# A minibinder against a Nitrobacteraceae thioredoxin family protein

Target sequence: MSNLFSKVVLAAGLLLVSSIAQAAQPFSADGFQAAQRANKSILVDVTAPWCPTCKAQRPVIAALEKSNPQLVVMEIDFDTSKDLLRKFGVQTQSTLIVYKGDKEVGRSTGVTDATAVSNMVKKAL

Starting binder: LIYYIIKILIEIIRYNLKRGNKKAVDEAIDEANKNLKILAKDLGDEKHAEELQKEVVKIVHEDQ

Predicted structure:
Amino acid sequence: MSNLFSKVVLAAGLLLVSSIAQAAQPFSADGFQAAQRANKSILVDVTAPWCPTCKAQRPVIAALEKSNPQLVVMEIDFDTSKDLLRKFGVQTQSTLIVYKGDKEVGRSTGVTDATAVSNMVKKAL
Amino acid sequence: LIYYIIKILIEIIRYNLKRGNKKAVDEAIDEANKNLKILAKDLGDEKHAEELQKEVVKIVHEDQ
């Protein structure tokens, strides 16, 4: 009686946690290099939670992820990642960098227009 | 007040870009980003923070 309902509740709870955790992945050097070796389309999103321009970019990036499941999106936290910012040559939040494999095919900073962002990302698709 | 601090920092960035003082530019950008965070997050003035963030982006990336 109660055991079957308890198992269903636990399974639903696990699904909810899984759904919350499936946002754009945090940047990792190993993950980035593996994606490059696999010749993947990669969007590096240099962002901060407080950043108004970044907030405007998020629905555009989310739509691109939904439309392009092959696109690997990796987030760099601007506030905590100074060494990575130096390596990518990034000075400000809301910077988007697009790779196809190991080749950078585009970057922009502060651009929130959905068409402009989409066109840049399409260079790697 | 924070709005005008950021406006001054933008002028410091512009001045030091013209002089080629990369260290002063980088320090002023860092300070501008700290004040933008205060304006957007702590003071909740996202409209002015967005406006000023666009100004910082413009001066940093178009003059290079």
């Amino acid at each position: 009686m109660s055991n079957l309902f308890s198992k269903v509740v636990l399974a639903a709870g696990l699904l909810l946690v899984s759904s919350i955790a499936q946002a754009a992945q945090p940047f990792s050097a190993d993950g980035f290099q593996a994606a490059q070796r696999a010749n993947k389309s990669i969007l590096v999103d240099v962002t901060a939670p407080w950043c108004p321009t970044c907030k405007a970019q998020r629905p555009v990036i989310a739509a691109l992820e939904k439309s392009n499941p092959q696109l690997v999106v990796m987030e760099i936290d601007f506030d905590t990642s100074k060494d990575l910012l130096r390596k990518f040559g990034v000075q400000t939040q809301s910077t988007l960098i697009v790779y196809k494999g190991d080749k950078e095919v585009g970057r922009s900073t502060g651009v929130t227009d959905a068409t402009a962002v989409s066109n840049m990302v399409k260079k790697a698709l | 007040l924070i709005y005008y601090i950021i406006k001054i920092l933008i002028e410091i960035i512009r001045y030091n870009l013209k002089r080629g003082n990369k260290k002063a530019v980088d320090e002023a950008i860092d300070e501008a980003n700290k004040n933008l965070k205060i304006l957007a997050k702590d003071l909740g003035d996202e409209k002015h923070a967005e406006e000023l963030q666009k100004e910082v982006v413009k001066i940093v990336h178009e003059d290079q």

All structures and binding outcomes here came from computed predictions of the interface, not from measurement.

## The binder's periphery and helix 3

The first candidate carried Lys34→Glu, at a position in binder helix 2 that had no lasting contact with the target. Predicted affinity held level, and the starting design remained the reference. Glu34 made no steady contact either, which probably explained why reversing the charge mattered so little.

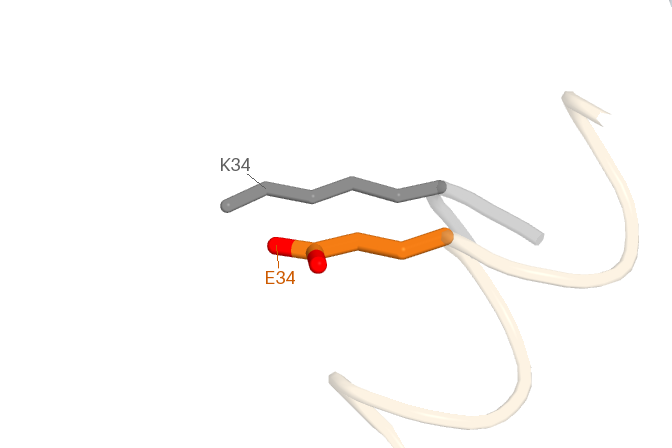
Lys34→Glu, with the old side chain gray and the new one orange; target residues, blue in the close-ups, are too distant to appear here. Dashes in these pictures mark polar contacts in a single prediction; the discussion ignores those that don't recur across predictions.

Lys34→Glu + His61→Gln added a substitution in helix 3, where His61 hydrogen-bonded to target Thr92 and lay against Thr109. Predicted binding was again about the same, and neither was kept. Gln61 bonded to the backbone of Thr109 instead, apparently an even exchange of polar contacts.

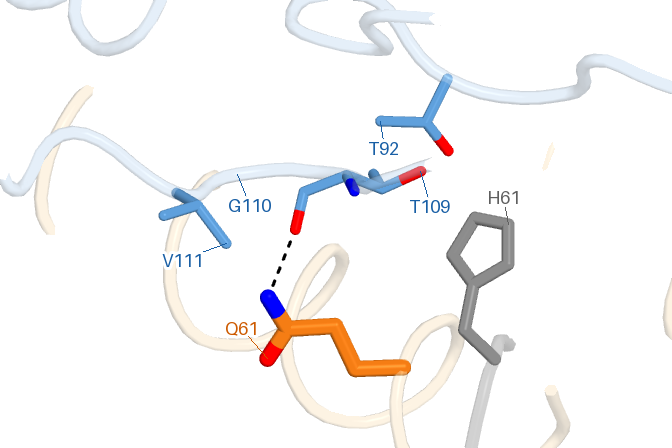
His61→Gln beside target Thr92, Thr109, Gly110 and Val111.

Next came Gln53→His + Val57→Gln + His61→Gln. Binder Gln53 had hydrogen-bonded to target Thr53 and Gln93, Val57 had rested on Thr92 and Thr109, and His61 had met those same threonines. The combination was predicted to impair binding, and no reliable bound arrangement emerged. Since Gln61 had been tolerated, suspicion fell on the other two; a rigid histidine ring might not reproduce the bonds of Gln53.

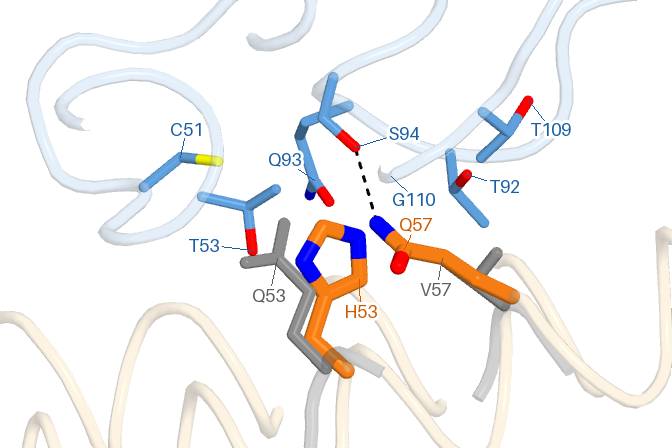
Gln53→His and Val57→Gln near target Thr53, Thr92, Gln93 and Thr109.

Glu46→Asp + Val57→Leu altered the salt-bridge partner of target Lys55 and the valine resting on Thr92 and Thr109. Predicted affinity hardly moved, so the reference stood. The shorter Asp46 only grazed Pro52 and Lys55, while Leu57 lay against Thr53, Thr92 and Gly110. The effects may both have been small, or may have cancelled.

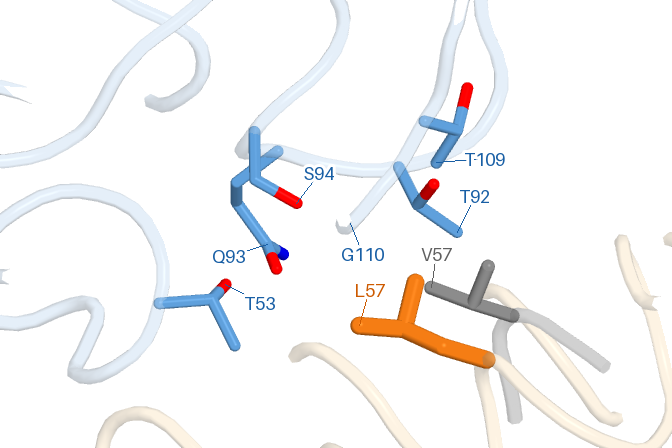
Val57→Leu among target Thr53, Thr92, Thr109 and Gly110.

In Glu51→Lys + Val57→Gln + His61→Gln, binder Glu51 had no regular target partner, whereas Val57 and His61 both contacted Thr92 and Thr109. Predicted affinity rose sharply, and this candidate became the reference.

Gln57 hydrogen-bonded to target Thr53 and the Gln93 backbone while fitting against Thr92, Thr109 and Gly110. Gln61 bonded to the Thr109 backbone, binder Val60 gained contact with Thr92, and Lys51 stayed clear. An amide plausibly suited this hydroxyl-rich site better than valine or leucine, although Gln57 was never tested alone. The result also cast suspicion on His53 in the earlier triple substitution, though that candidate had lacked Lys51 as well.

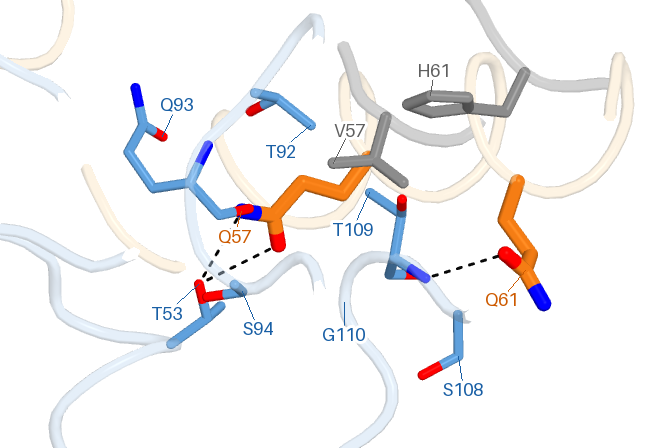
Val57→Gln and His61→Gln against target Thr53, Thr92, Gln93 and Thr109.

## Helix 1 and the patch around target Pro52

Leu17→Thr changed a helix 1 residue that made no consistent contact with the target. The candidate was expected to be a stronger binder and took over as the reference. Thr17 was also away from the interface, so the contacts did not explain the gain.

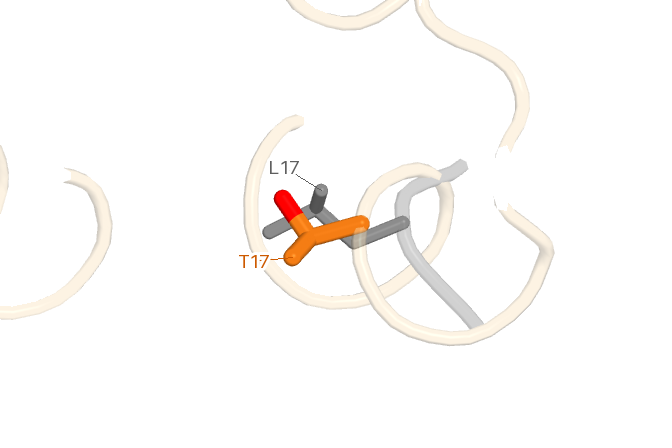
Leu17→Thr, with no target residue near enough to be drawn.

Val25→Ala + Glu50→Leu replaced a valine that brushed target Gln91 and a glutamate lying on Pro52. The pair was predicted to improve binding, and both were carried forward. Leu50 covered Pro52 and Thr53, while Ala25 fell out of contact. Binder Gln61 gained packing on Ser108, though Asn33 lost its bond to Gln93 and Lys54 left Thr53. Leucine probably matched the nonpolar proline ring better than a carboxylate had, but a contribution from Ala25 could not be excluded.

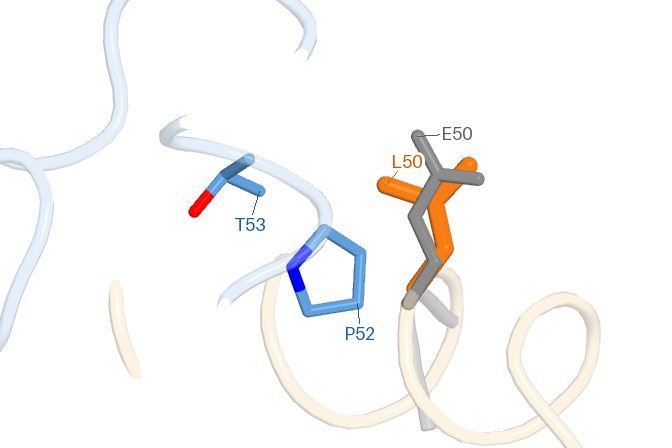
Glu50→Leu over target Pro52 and Thr53.

Ala40→Asn + Leu50→Asn + Gln61→Ser involved three contact points: Ala40 on target Trp50 and Pro52, Leu50 on Pro52 and Thr53, and Gln61 on Ser108 and Thr109. Predicted affinity fell steeply, and the candidate was dropped. Asn40 bonded to the Trp50 backbone, but Asn50 retained only Pro52 and Ser61 scarcely reached Thr109. New hydrogen bonds, including one from binder Gln57 to Ser94, apparently could not repay the lost packing.

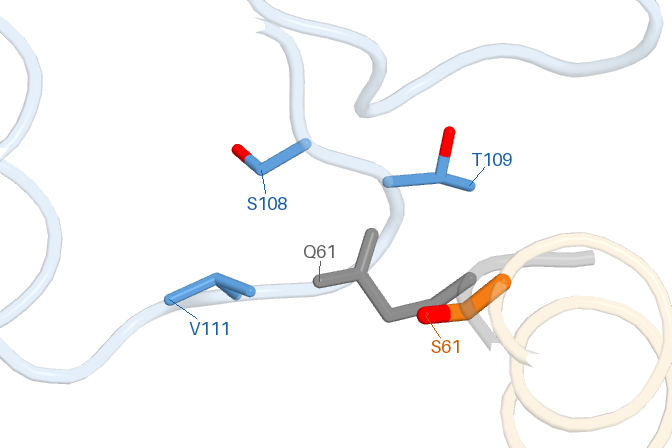
Gln61→Ser near target Ser108, Thr109 and Val111.

The following candidate was Asn33→Leu + Glu46→Ile + Gln57→Asn. Binder Asn33 had touched target Phe78 and bonded to Thr92 and the Gln91 backbone, Glu46 had paired with Lys55, and Gln57 had bonded to Thr53, Thr92 and Gln93. A much weaker binder was expected, and the model could not place it with confidence. Leucine and isoleucine cannot form side-chain hydrogen bonds, and asparagine has less reach than glutamine, so any of the three could have been responsible.

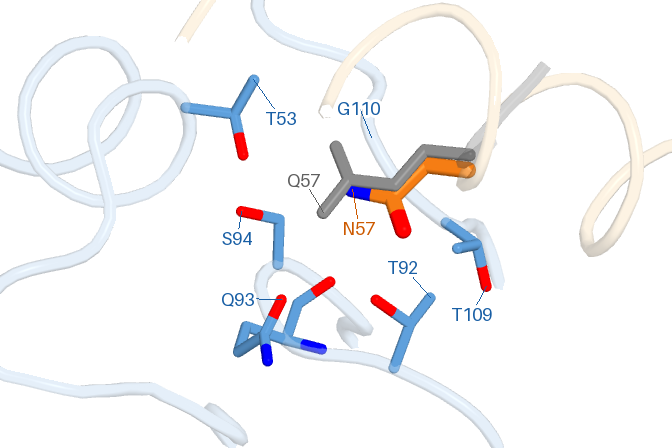
Gln57→Asn laid onto the reference's pose, near target Thr53, Thr92 and Gln93.

## Helix 2 along target Gln91 and Trp50

Ile29→His exchanged a residue that leaned on target Gln91. On its own, it was predicted to impair binding severely and was not kept. His29 still met Gln91, but binder Asn33 switched its bond from Thr92 to Gln93, Ala40 left Pro52, and Leu50 left Thr53. Despite a new salt bridge from binder Asp30 to target Lys82, the polar ring seemed to unsettle the wider fit.

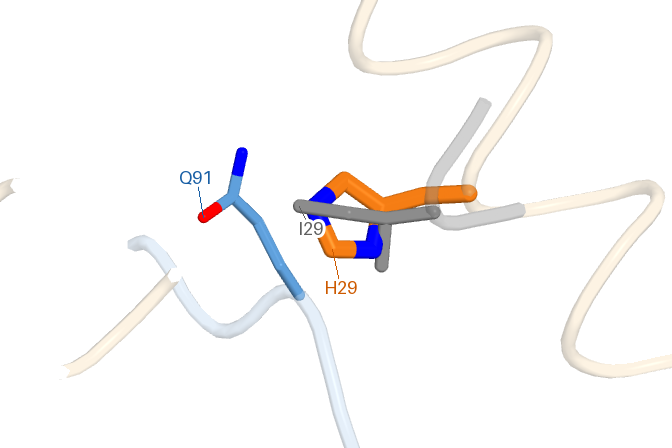
Ile29→His next to target Gln91.

With Leu36→Ile + Ala49→Arg, the residues replaced were a leucine against target Trp50 and an alanine just touching Pro52. Predicted affinity dropped far below that of the reference, and the docking was too uncertain to read contacts from. Arginine may have been too bulky near Pro52, or β-branched isoleucine may have fitted the tryptophan poorly.

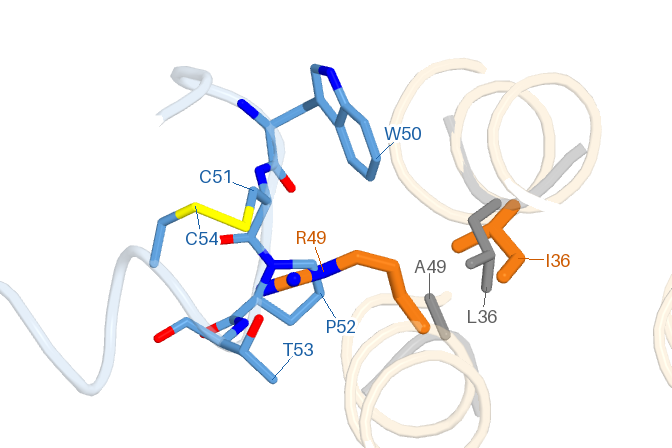
Leu36→Ile and Ala49→Arg laid onto the reference's pose, near target Trp50 and Pro52.

Ile29→Val returned to the isoleucine on target Gln91. Predicted affinity fell, though less than with histidine, and Ile29 stayed. Val29 kept the same partner, so the contacts offered no clear cause. Together, the two variants suggested that both the size and the nonpolar character of isoleucine mattered.

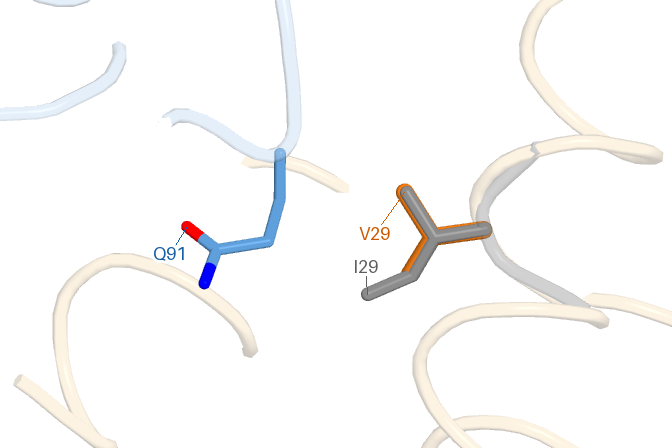
Ile29→Val next to target Gln91.

Asp26→Glu + Lys37→Glu changed an aspartate hydrogen-bonded to target Gln91 and a lysine that lay on Trp50 and formed a salt bridge with Asp79. This candidate was expected to bind far more weakly and was set aside. Glu37 still touched Trp50 but put a negative charge beside Asp79. Glu26 only skimmed Gln91, and binder Asn33 lost its hold on Phe78, Gln91 and Thr92. Repulsion was a likely cause, alongside the lost hydrogen bonds.

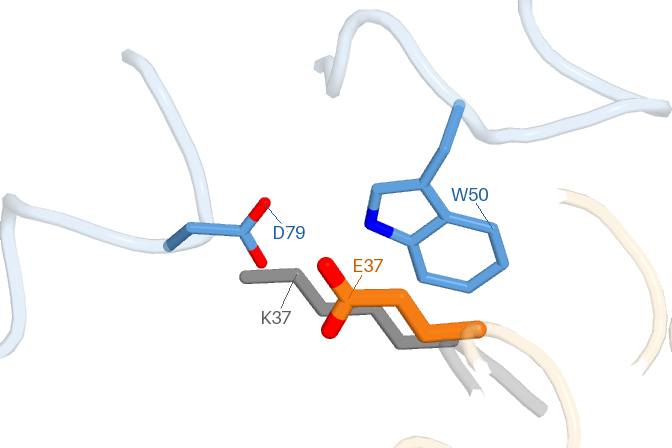
Lys37→Glu beside target Trp50 and Asp79.

## The binder's C-terminal end and target Thr109

Gln61→Glu + Gln64→Gly addressed two glutamines that hydrogen-bonded to target Thr109, with Gln61 also resting on Ser108 and Gln64 on Arg107. The pair was predicted to impair binding, leaving the reference in place. Glu61 preserved the backbone bond but not the packing, and Gly64 made no lasting contact. The binder's end probably lost grip on this target strand.

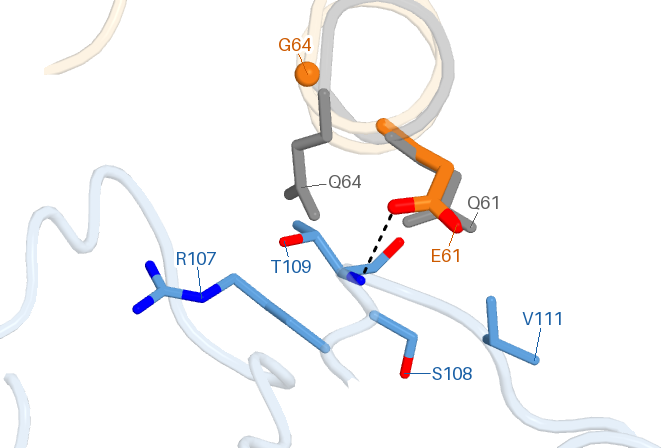
Gln61→Glu and Gln64→Gly along target Arg107, Ser108 and Thr109.

Leu36→Phe + Val60→Ile enlarged two nonpolar residues, the first on target Trp50 and the second on Gln91, Thr92 and Thr109. Predicted affinity fell by a wide margin, so neither was retained. Both kept their partners, yet binder Ala40 lost Trp50, Lys37 lost its packing on Asp79, and Gln64 lost Arg107. The extra bulk may have pushed neighboring residues off the target.

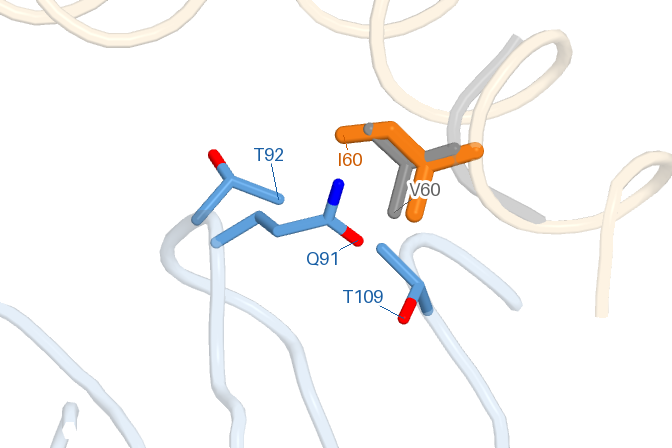
Val60→Ile against target Gln91, Thr92 and Thr109.

Gln61→His restored the starting residue where glutamine lay on target Ser108 and Thr109 and bonded to the Thr109 backbone. Predicted binding was essentially unchanged, and Gln61 remained. His61 reproduced those contacts and added Val111, suggesting that either side chain had enough reach and hydrogen-bonding capacity here.

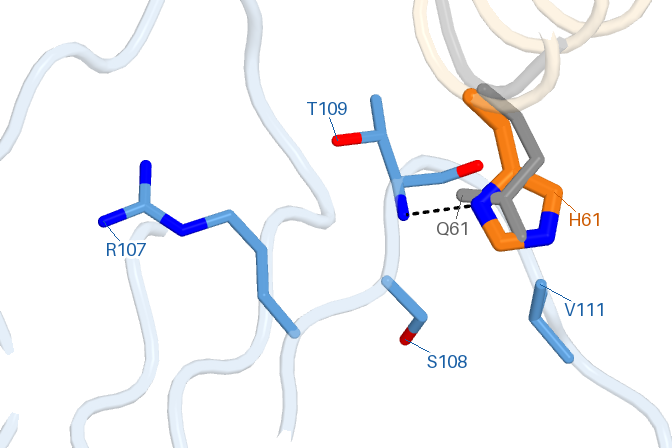
Gln61→His near target Ser108, Thr109 and Val111.

## The whole interface

The best design carried Leu17→Thr + Val25→Ala + Glu50→Leu + Glu51→Lys + Val57→Gln + His61→Gln. It was expected to be a far stronger binder than the starting design, and its interface was modelled with confidence.

Final binder: LIYYIIKILIEIIRYNTKRGNKKAADEAIDEANKNLKILAKDLGDEKHALKLQKEVQKIVQEDQ

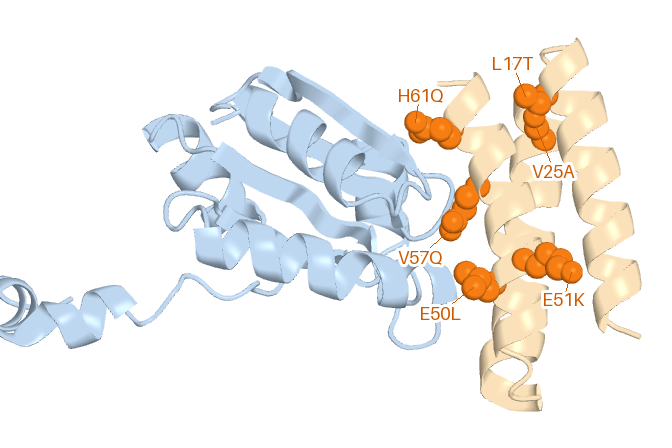
The final complex, with the target pale blue, the binder pale orange and the substituted side chains as orange spheres.

The predictions favored a polar center on helix 3, with binder Gln53 and Gln57 bonding to target Thr53 and Gln93, and Asn33 on helix 2 bonding to Gln91 and Thr92. Beside it, they favored closely sized nonpolar residues: binder Ile29 on Gln91, Leu36 and Ala40 on Trp50, Leu50 on Pro52, and Val60 among Gln91, Thr92 and Thr109. At the edges, binder Lys37 complemented target Asp79, Asp26 bonded to Gln91, and Gln64 held Arg107 and Thr109. Position 61 accepted glutamine or histidine, and the Glu46 salt bridge to target Lys55 appeared less essential.

The predictions argued most directly against histidine or valine at binder position 29. With less certainty, because the substitutions came in groups, they also disfavored negative charge facing target Asp79, histidine at binder position 53, extra bulk at 36, 40, 49 or 60, and shortened side chains at 57, 61 or 64.